# Tuning a minibinder for a YolD-like protein

The target is a YolD-like family protein from Priestia, or possibly one domain of it: MLENQLKVEQPILSADQIEQTNQTLLEAIHTQKEVYFTYYKQGHCITETGRIEHINVHKKCFYFIDEVFELRNEMPLTALIDLRFK

The starting design is a helical minibinder of 93 residues: SNAAEAELLHSQFMFQKLKKKMKKIKPAVDKLAKELGISEERVQEYYHALKKLMESFPELPKEVFKIADEILEAAGSPEALKEKLDEVIRIVN

The two are predicted to dock like this:
Amino acid sequence: MLENQLKVEQPILSADQIEQTNQTLLEAIHTQKEVYFTYYKQGHCITETGRIEHINVHKKCFYFIDEVFELRNEMPLTALIDLRFK
Amino acid sequence: SNAAEAELLHSQFMFQKLKKKMKKIKPAVDKLAKELGISEERVQEYYHALKKLMESFPELPKEVFKIADEILEAAGSPEALKEKLDEVIRIVN
Repeated sequence: MLENQLKVEQPILSADQIEQTNQTLLEAIHTQKEVYFTYYKQGHCITETGRIEHINVHKKCFYFIDEVFELRNEMPLTALIDLRFK
Repeated sequence: SNAAEAELLHSQFMFQKLKKKMKKIKPAVDKLAKELGISEERVQEYYHALKKLMESFPELPKEVFKIADEILEAAGSPEALKEKLDEVIRIVN
């Protein structure tokens, strides 16, 4: 069905991808430099630009400030697929 | 399949176009707030509504683009822009 072809399953990250993403996440928090990050939401992978504010380890989430509206967003750590510095 | 990959790449391309439009809309909202004395709280409501509109893109891409274009067309008139932004709040809530 065409509608089903627009949605994808959440990608499964390799151990190397998880390690690289975690390392980049910590560096992004420390430096407060802008990043491109890709996350999974409701059947879609979305890439945004912004900066990573911090991690809440208890809630297992991170917070980012988007580039366009500078809104603070909460995202589960498990939704993060990729993170790269601009 | 190749058709699925082409649709994904097109969707990502169109989302980047939407983001470029939103980068033009944000300063128009900021200018509107200064000209009409709109509170910071109300401006934040406009930002959240616009963010919600963007989040509807994967499901309703044509509708989201139409609304974004209407906002940009209204940006030349503070009263028209405010009316359109108030409408967006109603649409996304």

The site combines a stretch of the target's strands with neighbouring loops. The strands present hydrophobic I46 and L71 alongside H44 and acidic E48, while a loop carries E67, V68 and the aromatic F69. The binder meets this surface mainly with its first two helices.

All structures and binding effects described here are computed, not measured. Each mutant is built on the best design so far and compared with it, and every replacement is in the binder.

## 1. K26->W

Is the K26->W mutant a weaker or stronger partner for the target?

Prediction: Much weaker, it appears.

K26, in helix 1, rests against the target's F69. With tryptophan there, the binder has no reliable modelled position on the target. A slim, flexible lysine can lay its carbon chain along an aromatic ring, and the rigid indole may be too bulky for that space.

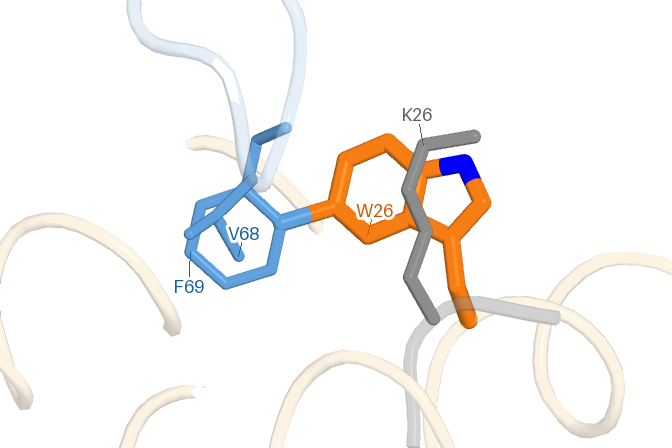
K26->W beside target V68 and F69, with the old side chain in gray, the new one in orange and target residues in blue. Dashes in these pictures mark polar contacts in a single prediction; the text counts only contacts that most of the models share.

## 2. K26->I

Is the K26->I mutant worth pursuing for binding?

Prediction: Not for binding, which is about unchanged.

Isoleucine keeps the contact with the target's F69 and also reaches V68. This suggests that the lysine's charge is dispensable and that its hydrocarbon portion does the useful work. With no advantage to the replacement, K26 stays.

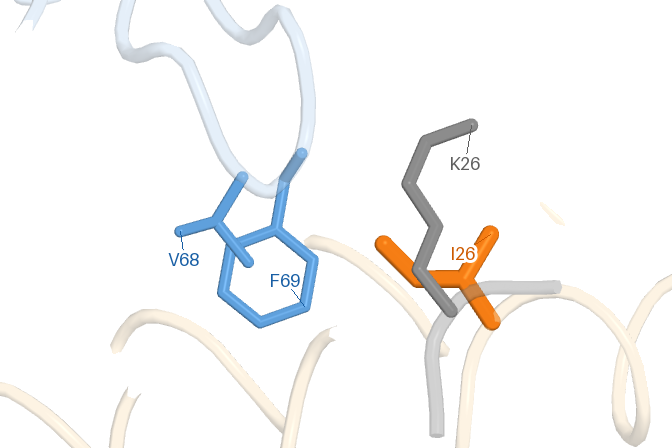
K26->I next to target V68 and F69.

## 3. K51->N

If we introduce K51->N, does binding go down?

Prediction: No, it holds steady.

K51, in helix 2, forms a salt bridge with the target's E48 and leans on L71. The shorter, neutral asparagine keeps only the L71 contact. Meanwhile the binder's K19 picks up a salt bridge to E48, which may offset the loss. The replacement is not kept.

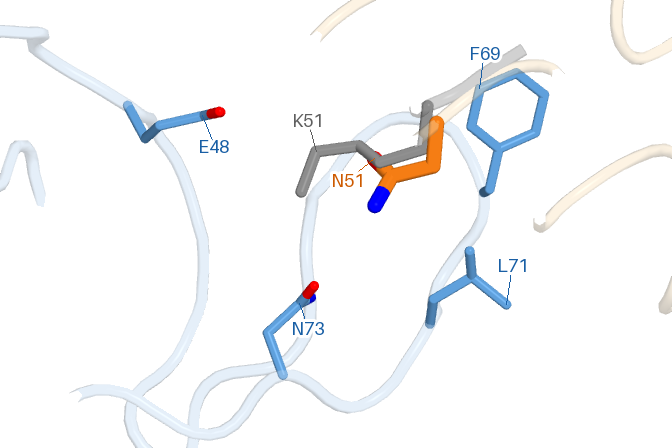
K51->N among target E48, F69, L71 and N73.

## 4. E7->K

What happens to binding when the binder carries E7->K?

Prediction: It probably stays level.

E7, early in helix 1, only grazes the target's L6, whereas lysine settles against it. Neither the closer contact nor the reversed charge brings a net benefit, so the starting design remains the best so far.

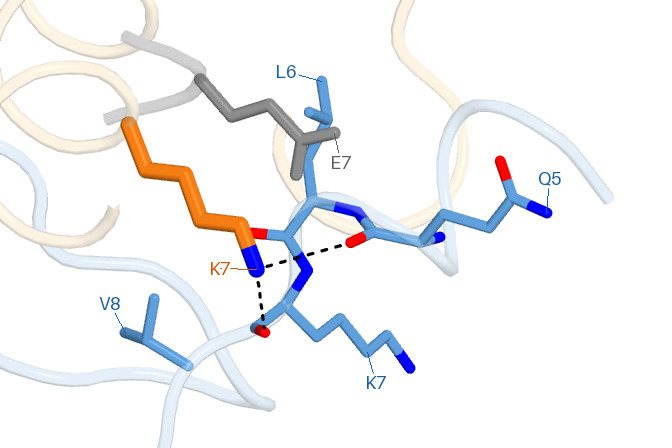
E7->K near target Q5, L6, K7 and V8, with the old binder laid onto the new pose.

## 5. K26->Q

Up, down or flat: where does binding go after K26->Q?

Prediction: Down.

Lysine lies against the target's F69, but the glutamine mutant yields no trustworthy pose from which to read contacts. Since isoleucine is tolerated, lost charge is an unlikely cause. More plausibly, a polar amide is a poor substitute for hydrocarbon beside the ring.

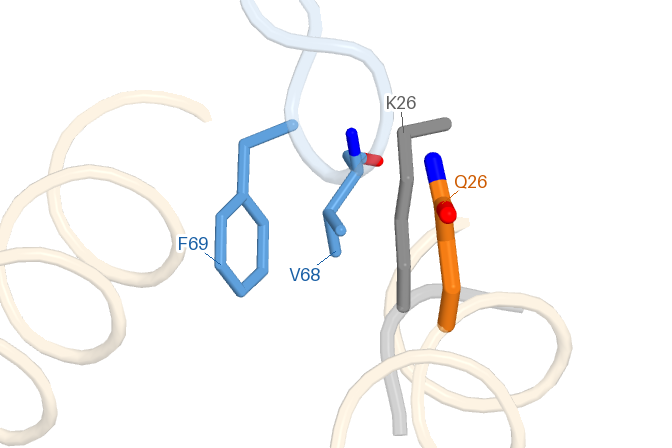
K26->Q beside target V68 and F69, with the mutant laid onto the earlier design's pose.

## 6. L50->V

Does L50->V make the binder a weaker or stronger partner?

Prediction: Weaker, it appears.

L50 meets the target's F69 from helix 2, and with valine the binder's placement becomes uncertain. Valine is shorter than leucine and less comfortable in a helix, so it may fall short of the ring or unsettle the helix that faces it.

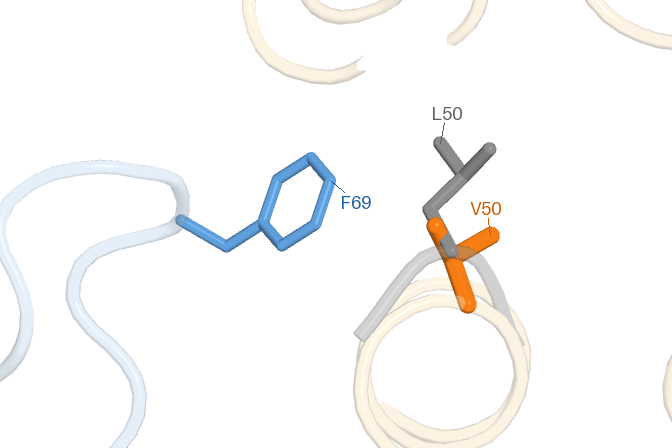
L50->V facing target F69.

## 7. M22->G

Is M22->G worth pursuing for binding?

Prediction: Not for binding, which stays much the same.

M22, in helix 1, presses against the target's F69, while glycine merely brushes V68 and F69. The binder's K23 also loses its contact with V68. However, the binder's M54 now reaches F69 and may stand in for the missing side chain. M22 is retained.

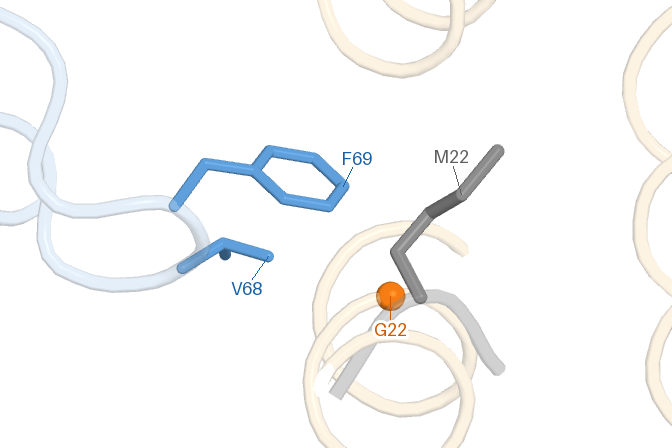
M22->G near target V68 and F69.

## 8. L8->Y

If we introduce L8->Y, does binding drop?

Prediction: No, it goes up.

L8, in helix 1, makes no lasting contact with the target. Tyrosine reaches C45 on a target strand, and the binder's K62 gains a contact with the target's L2. The longer aromatic side chain probably covers surface that leucine cannot reach. This mutant becomes the best design so far, and Y8 is carried forward.

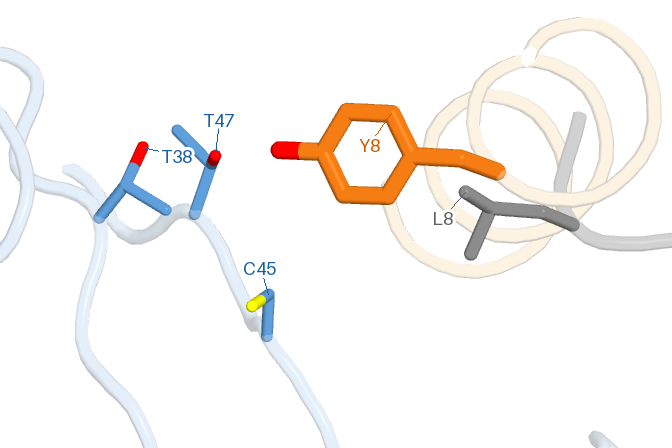
L8->Y alongside target T38, C45 and T47.

## 9. Y47->V

What happens to binding when the binder carries Y47->V?

Prediction: It probably deteriorates.

The binder's Y47, in helix 2, lies against the target's F69 and L71. Valine still touches both, and the binder's K51 gains a contact with F69. Keeping the same neighbours is apparently not enough: a small branched side chain likely covers them less well than a broad ring.

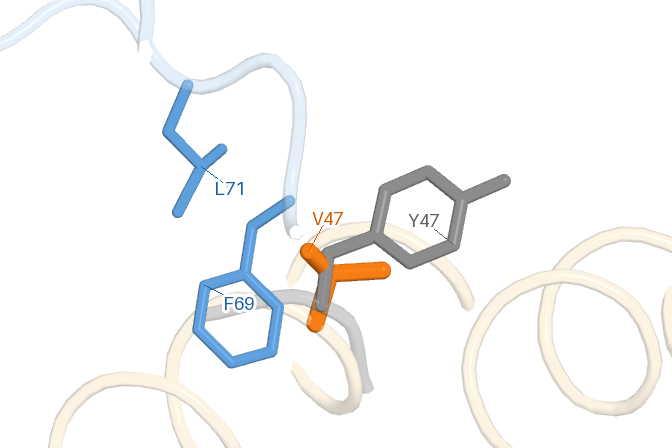
Y47->V against target F69 and L71.

## 10. H10->M

Is binding up, down or flat after H10->M?

Prediction: Flat.

H10, in helix 1, only skims M1 at the start of the target chain, and methionine finds no consistent partner. A more hydrophobic side chain presumably offers little when it has nothing to bury itself against. H10 stays.

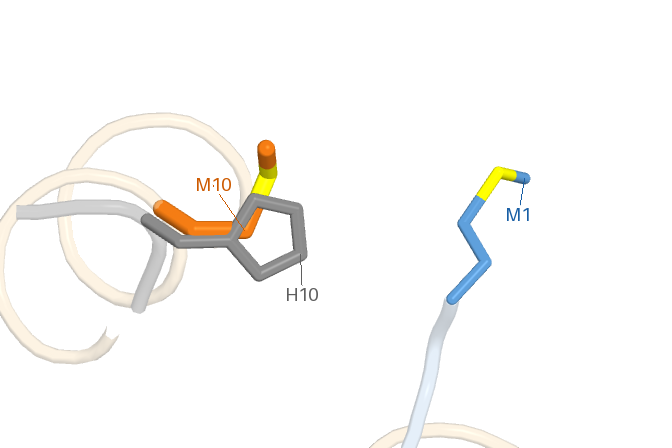
H10->M near target M1.

## 11. F15->R and Q44->N

Is the mutant with F15->R and Q44->N a weaker or stronger partner?

Prediction: Apparently neither.

F15, in helix 1, sits against the target's I46 and E48. Arginine keeps the I46 contact and forms a salt bridge with E48. Binder position 44, in helix 2, hardly reaches the target's L71 with either side chain.

Elsewhere, binder K51 gains a contact with target D66, while binder Y8 loses target C45. Gains and losses may cancel, and neither replacement is kept.

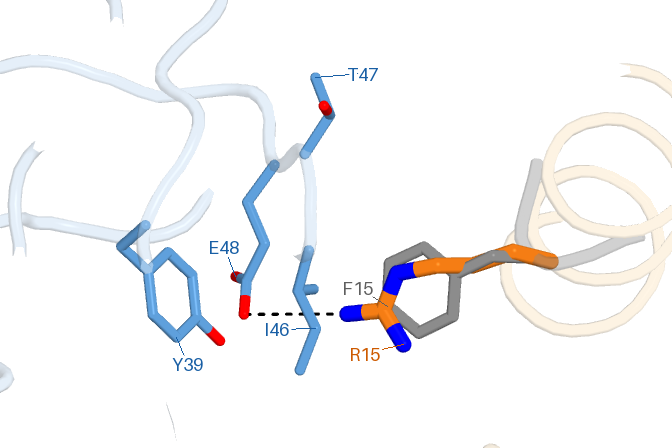
F15->R among target Y39, I46, T47 and E48.

## 12. Y47->W

Is the Y47->W mutant worth pursuing?

Prediction: No, it binds worse.

Like tyrosine, tryptophan contacts the target's F69 and L71, and the binder's K51 again picks up F69. The contacts alone do not explain the drop. With both a smaller and a larger side chain faring worse, the position seems to prefer tyrosine's particular shape, or perhaps its hydroxyl.

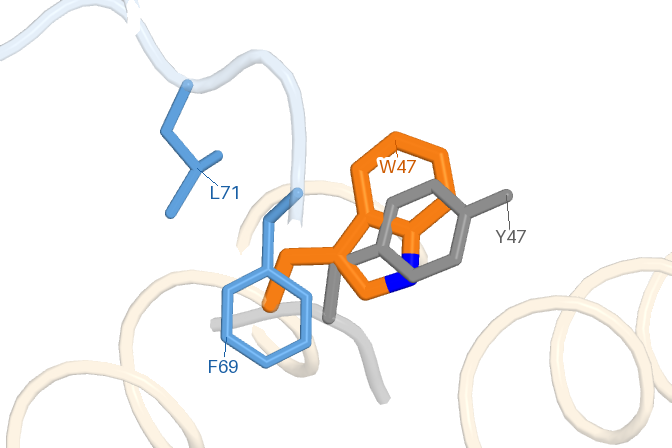
Y47->W against target F69 and L71.

## 13. P58->D and K62->M

If we introduce P58->D and K62->M together, does binding go down?

Prediction: Yes, it drops.

P58, at the end of helix 2, rests on the target's H44, whereas aspartate makes only glancing contact with I46. In helix 3, methionine gives up K62's contact with the target's L2. The binder shifts, with its F15 leaving target I46 and its K51 meeting target D66.

Losing the rigid proline could disturb how the binder sits on the strands, but either replacement may be responsible.

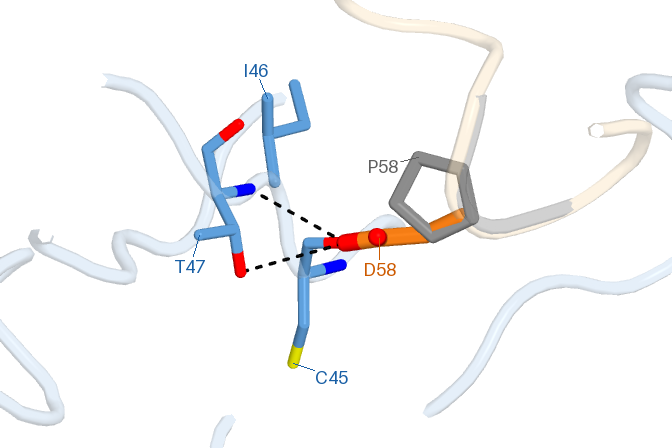
P58->D near target C45, I46 and T47, with the old binder laid onto the new pose.

## 14. K51->I

What happens to binding with K51->I?

Prediction: It probably weakens.

Isoleucine keeps the contact with the target's L71 and adds F69, but cannot form lysine's salt bridge to E48. Unlike in the asparagine mutant, no substitute bridge appears. Extra hydrophobic contact seems not to repay the loss of a positive partner for E48.

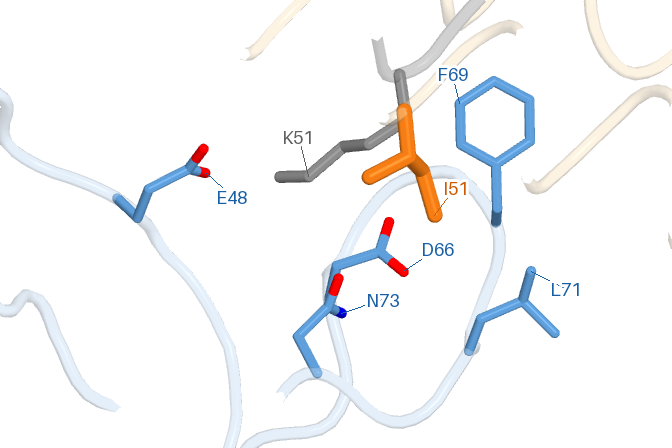
K51->I among target E48, D66, F69, L71 and N73.

## 15. F15->I

Up, down or flat: how does binding respond to F15->I?

Prediction: Flat.

Phenylalanine's contacts with the target's I46 and E48 give way to a faint touch on T47, while the binder's K51 gains target F69. Together with the arginine-containing mutant, this suggests that an aromatic ring is not essential at position 15. The best design so far keeps F15.

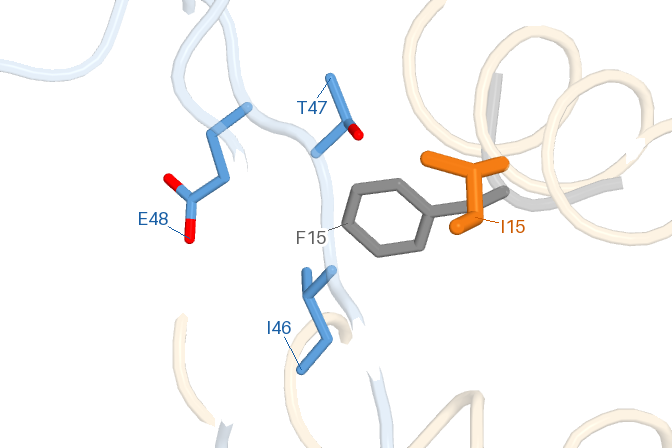
F15->I beside target I46, T47 and E48.

## 16. K51->R and L60->S

Do K51->R and L60->S make a weaker or stronger partner for the target?

Prediction: Much stronger, it appears.

Arginine preserves lysine's salt bridge to the target's E48 and its contact with L71. It also lies against F64, D66 and N73, and hydrogen bonds to N73. Its flat guanidinium group suits such a mixed patch, since it can both cover surface and donate hydrogen bonds. Binder position 60, in a loop, has no persistent target contact before or after.

Elsewhere, binder E55 gains a backbone hydrogen bond to target K41, and binder E59 a hydrogen bond to target Q42, while binder K19 loses one to target T49. The contacts point toward arginine, but neither replacement is tested alone, so serine may contribute through the loop. Both are carried forward.

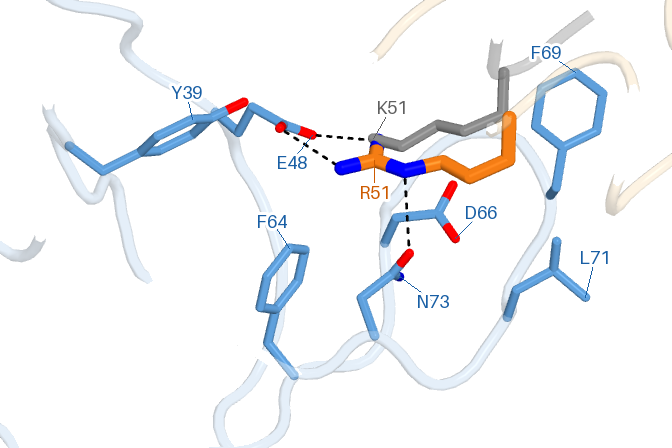
K51->R among target Y39, E48, F64, D66, F69, L71 and N73.

## 17. E7->A

Is the E7->A mutant worth pursuing for binding?

Prediction: Yes, it binds better.

In the best design so far, E7 touches the target's Q5 and L6. Alanine keeps only L6, and the hydrogen bond from binder E59 to target Q42 disappears, so the contacts do not explain the gain.

Alanine may steady helix 1 or fit more easily beside L6. Lysine also removes the negative charge but brings no gain in the starting design, which hints that small size matters. A7 is carried forward.

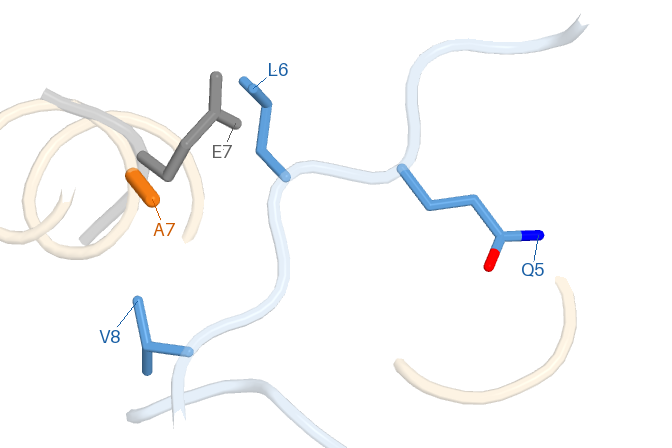
E7->A near target Q5, L6 and V8.

## 18. K23->H

If we introduce K23->H, does binding go down?

Prediction: No, it holds steady.

K23, in helix 1, lies along the target's E67 and V68 and forms a salt bridge with E67. Histidine keeps both contacts without the bridge, and the binder's K19 now rests against E67. That ion pair may be worth little, or K19 may compensate. K23 stays.

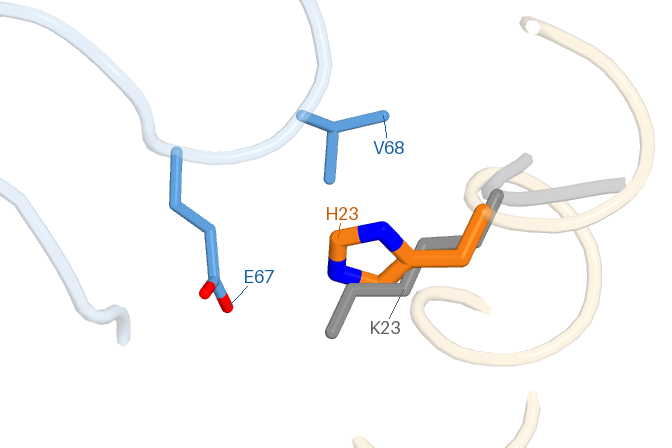
K23->H next to target E67 and V68.

## The final design

The best design overall is mutant 17, which carries E7->A, L8->Y, K51->R and L60->S. It is predicted to bind far better than the starting design, and its interface is modelled with confidence.

Its sequence is: SNAAEAAYLHSQFMFQKLKKKMKKIKPAVDKLAKELGISEERVQEYYHALRKLMESFPESPKEVFKIADEILEAAGSPEALKEKLDEVIRIVN

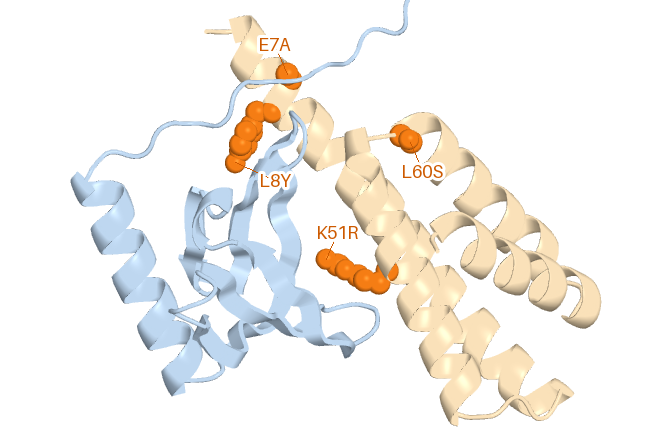
The whole final complex, with the target in pale blue, the binder in pale orange and the side chains that differ from the start as orange spheres.

## What this target wants from a binder

Around the target's F69 and L71, the predictions favor closely fitted, largely nonpolar surface: tyrosine at binder position 47, leucine at 50, and lysine or isoleucine at 26. They disfavor valine or tryptophan at 47, valine at 50, and glutamine or especially tryptophan at 26.

They also favor a positive partner for the target's E48. The best arrangement has arginine at binder position 51, reaching across to target F64, D66 and N73, together with serine at binder position 60. Isoleucine at 51 is best avoided.

Along the binder's first helix, they favor a small alanine at 7 beside target L6 and a tyrosine at 8 that reaches target C45. In the final model, binder S11 and Q12 hydrogen bond to the target strand running from H44 to T47, though neither is varied here. Binder P58 and K62 are worth keeping, since replacing them together lowers predicted binding. Binder positions 10, 15, 22 and 23 look more forgiving, at least for the replacements tried.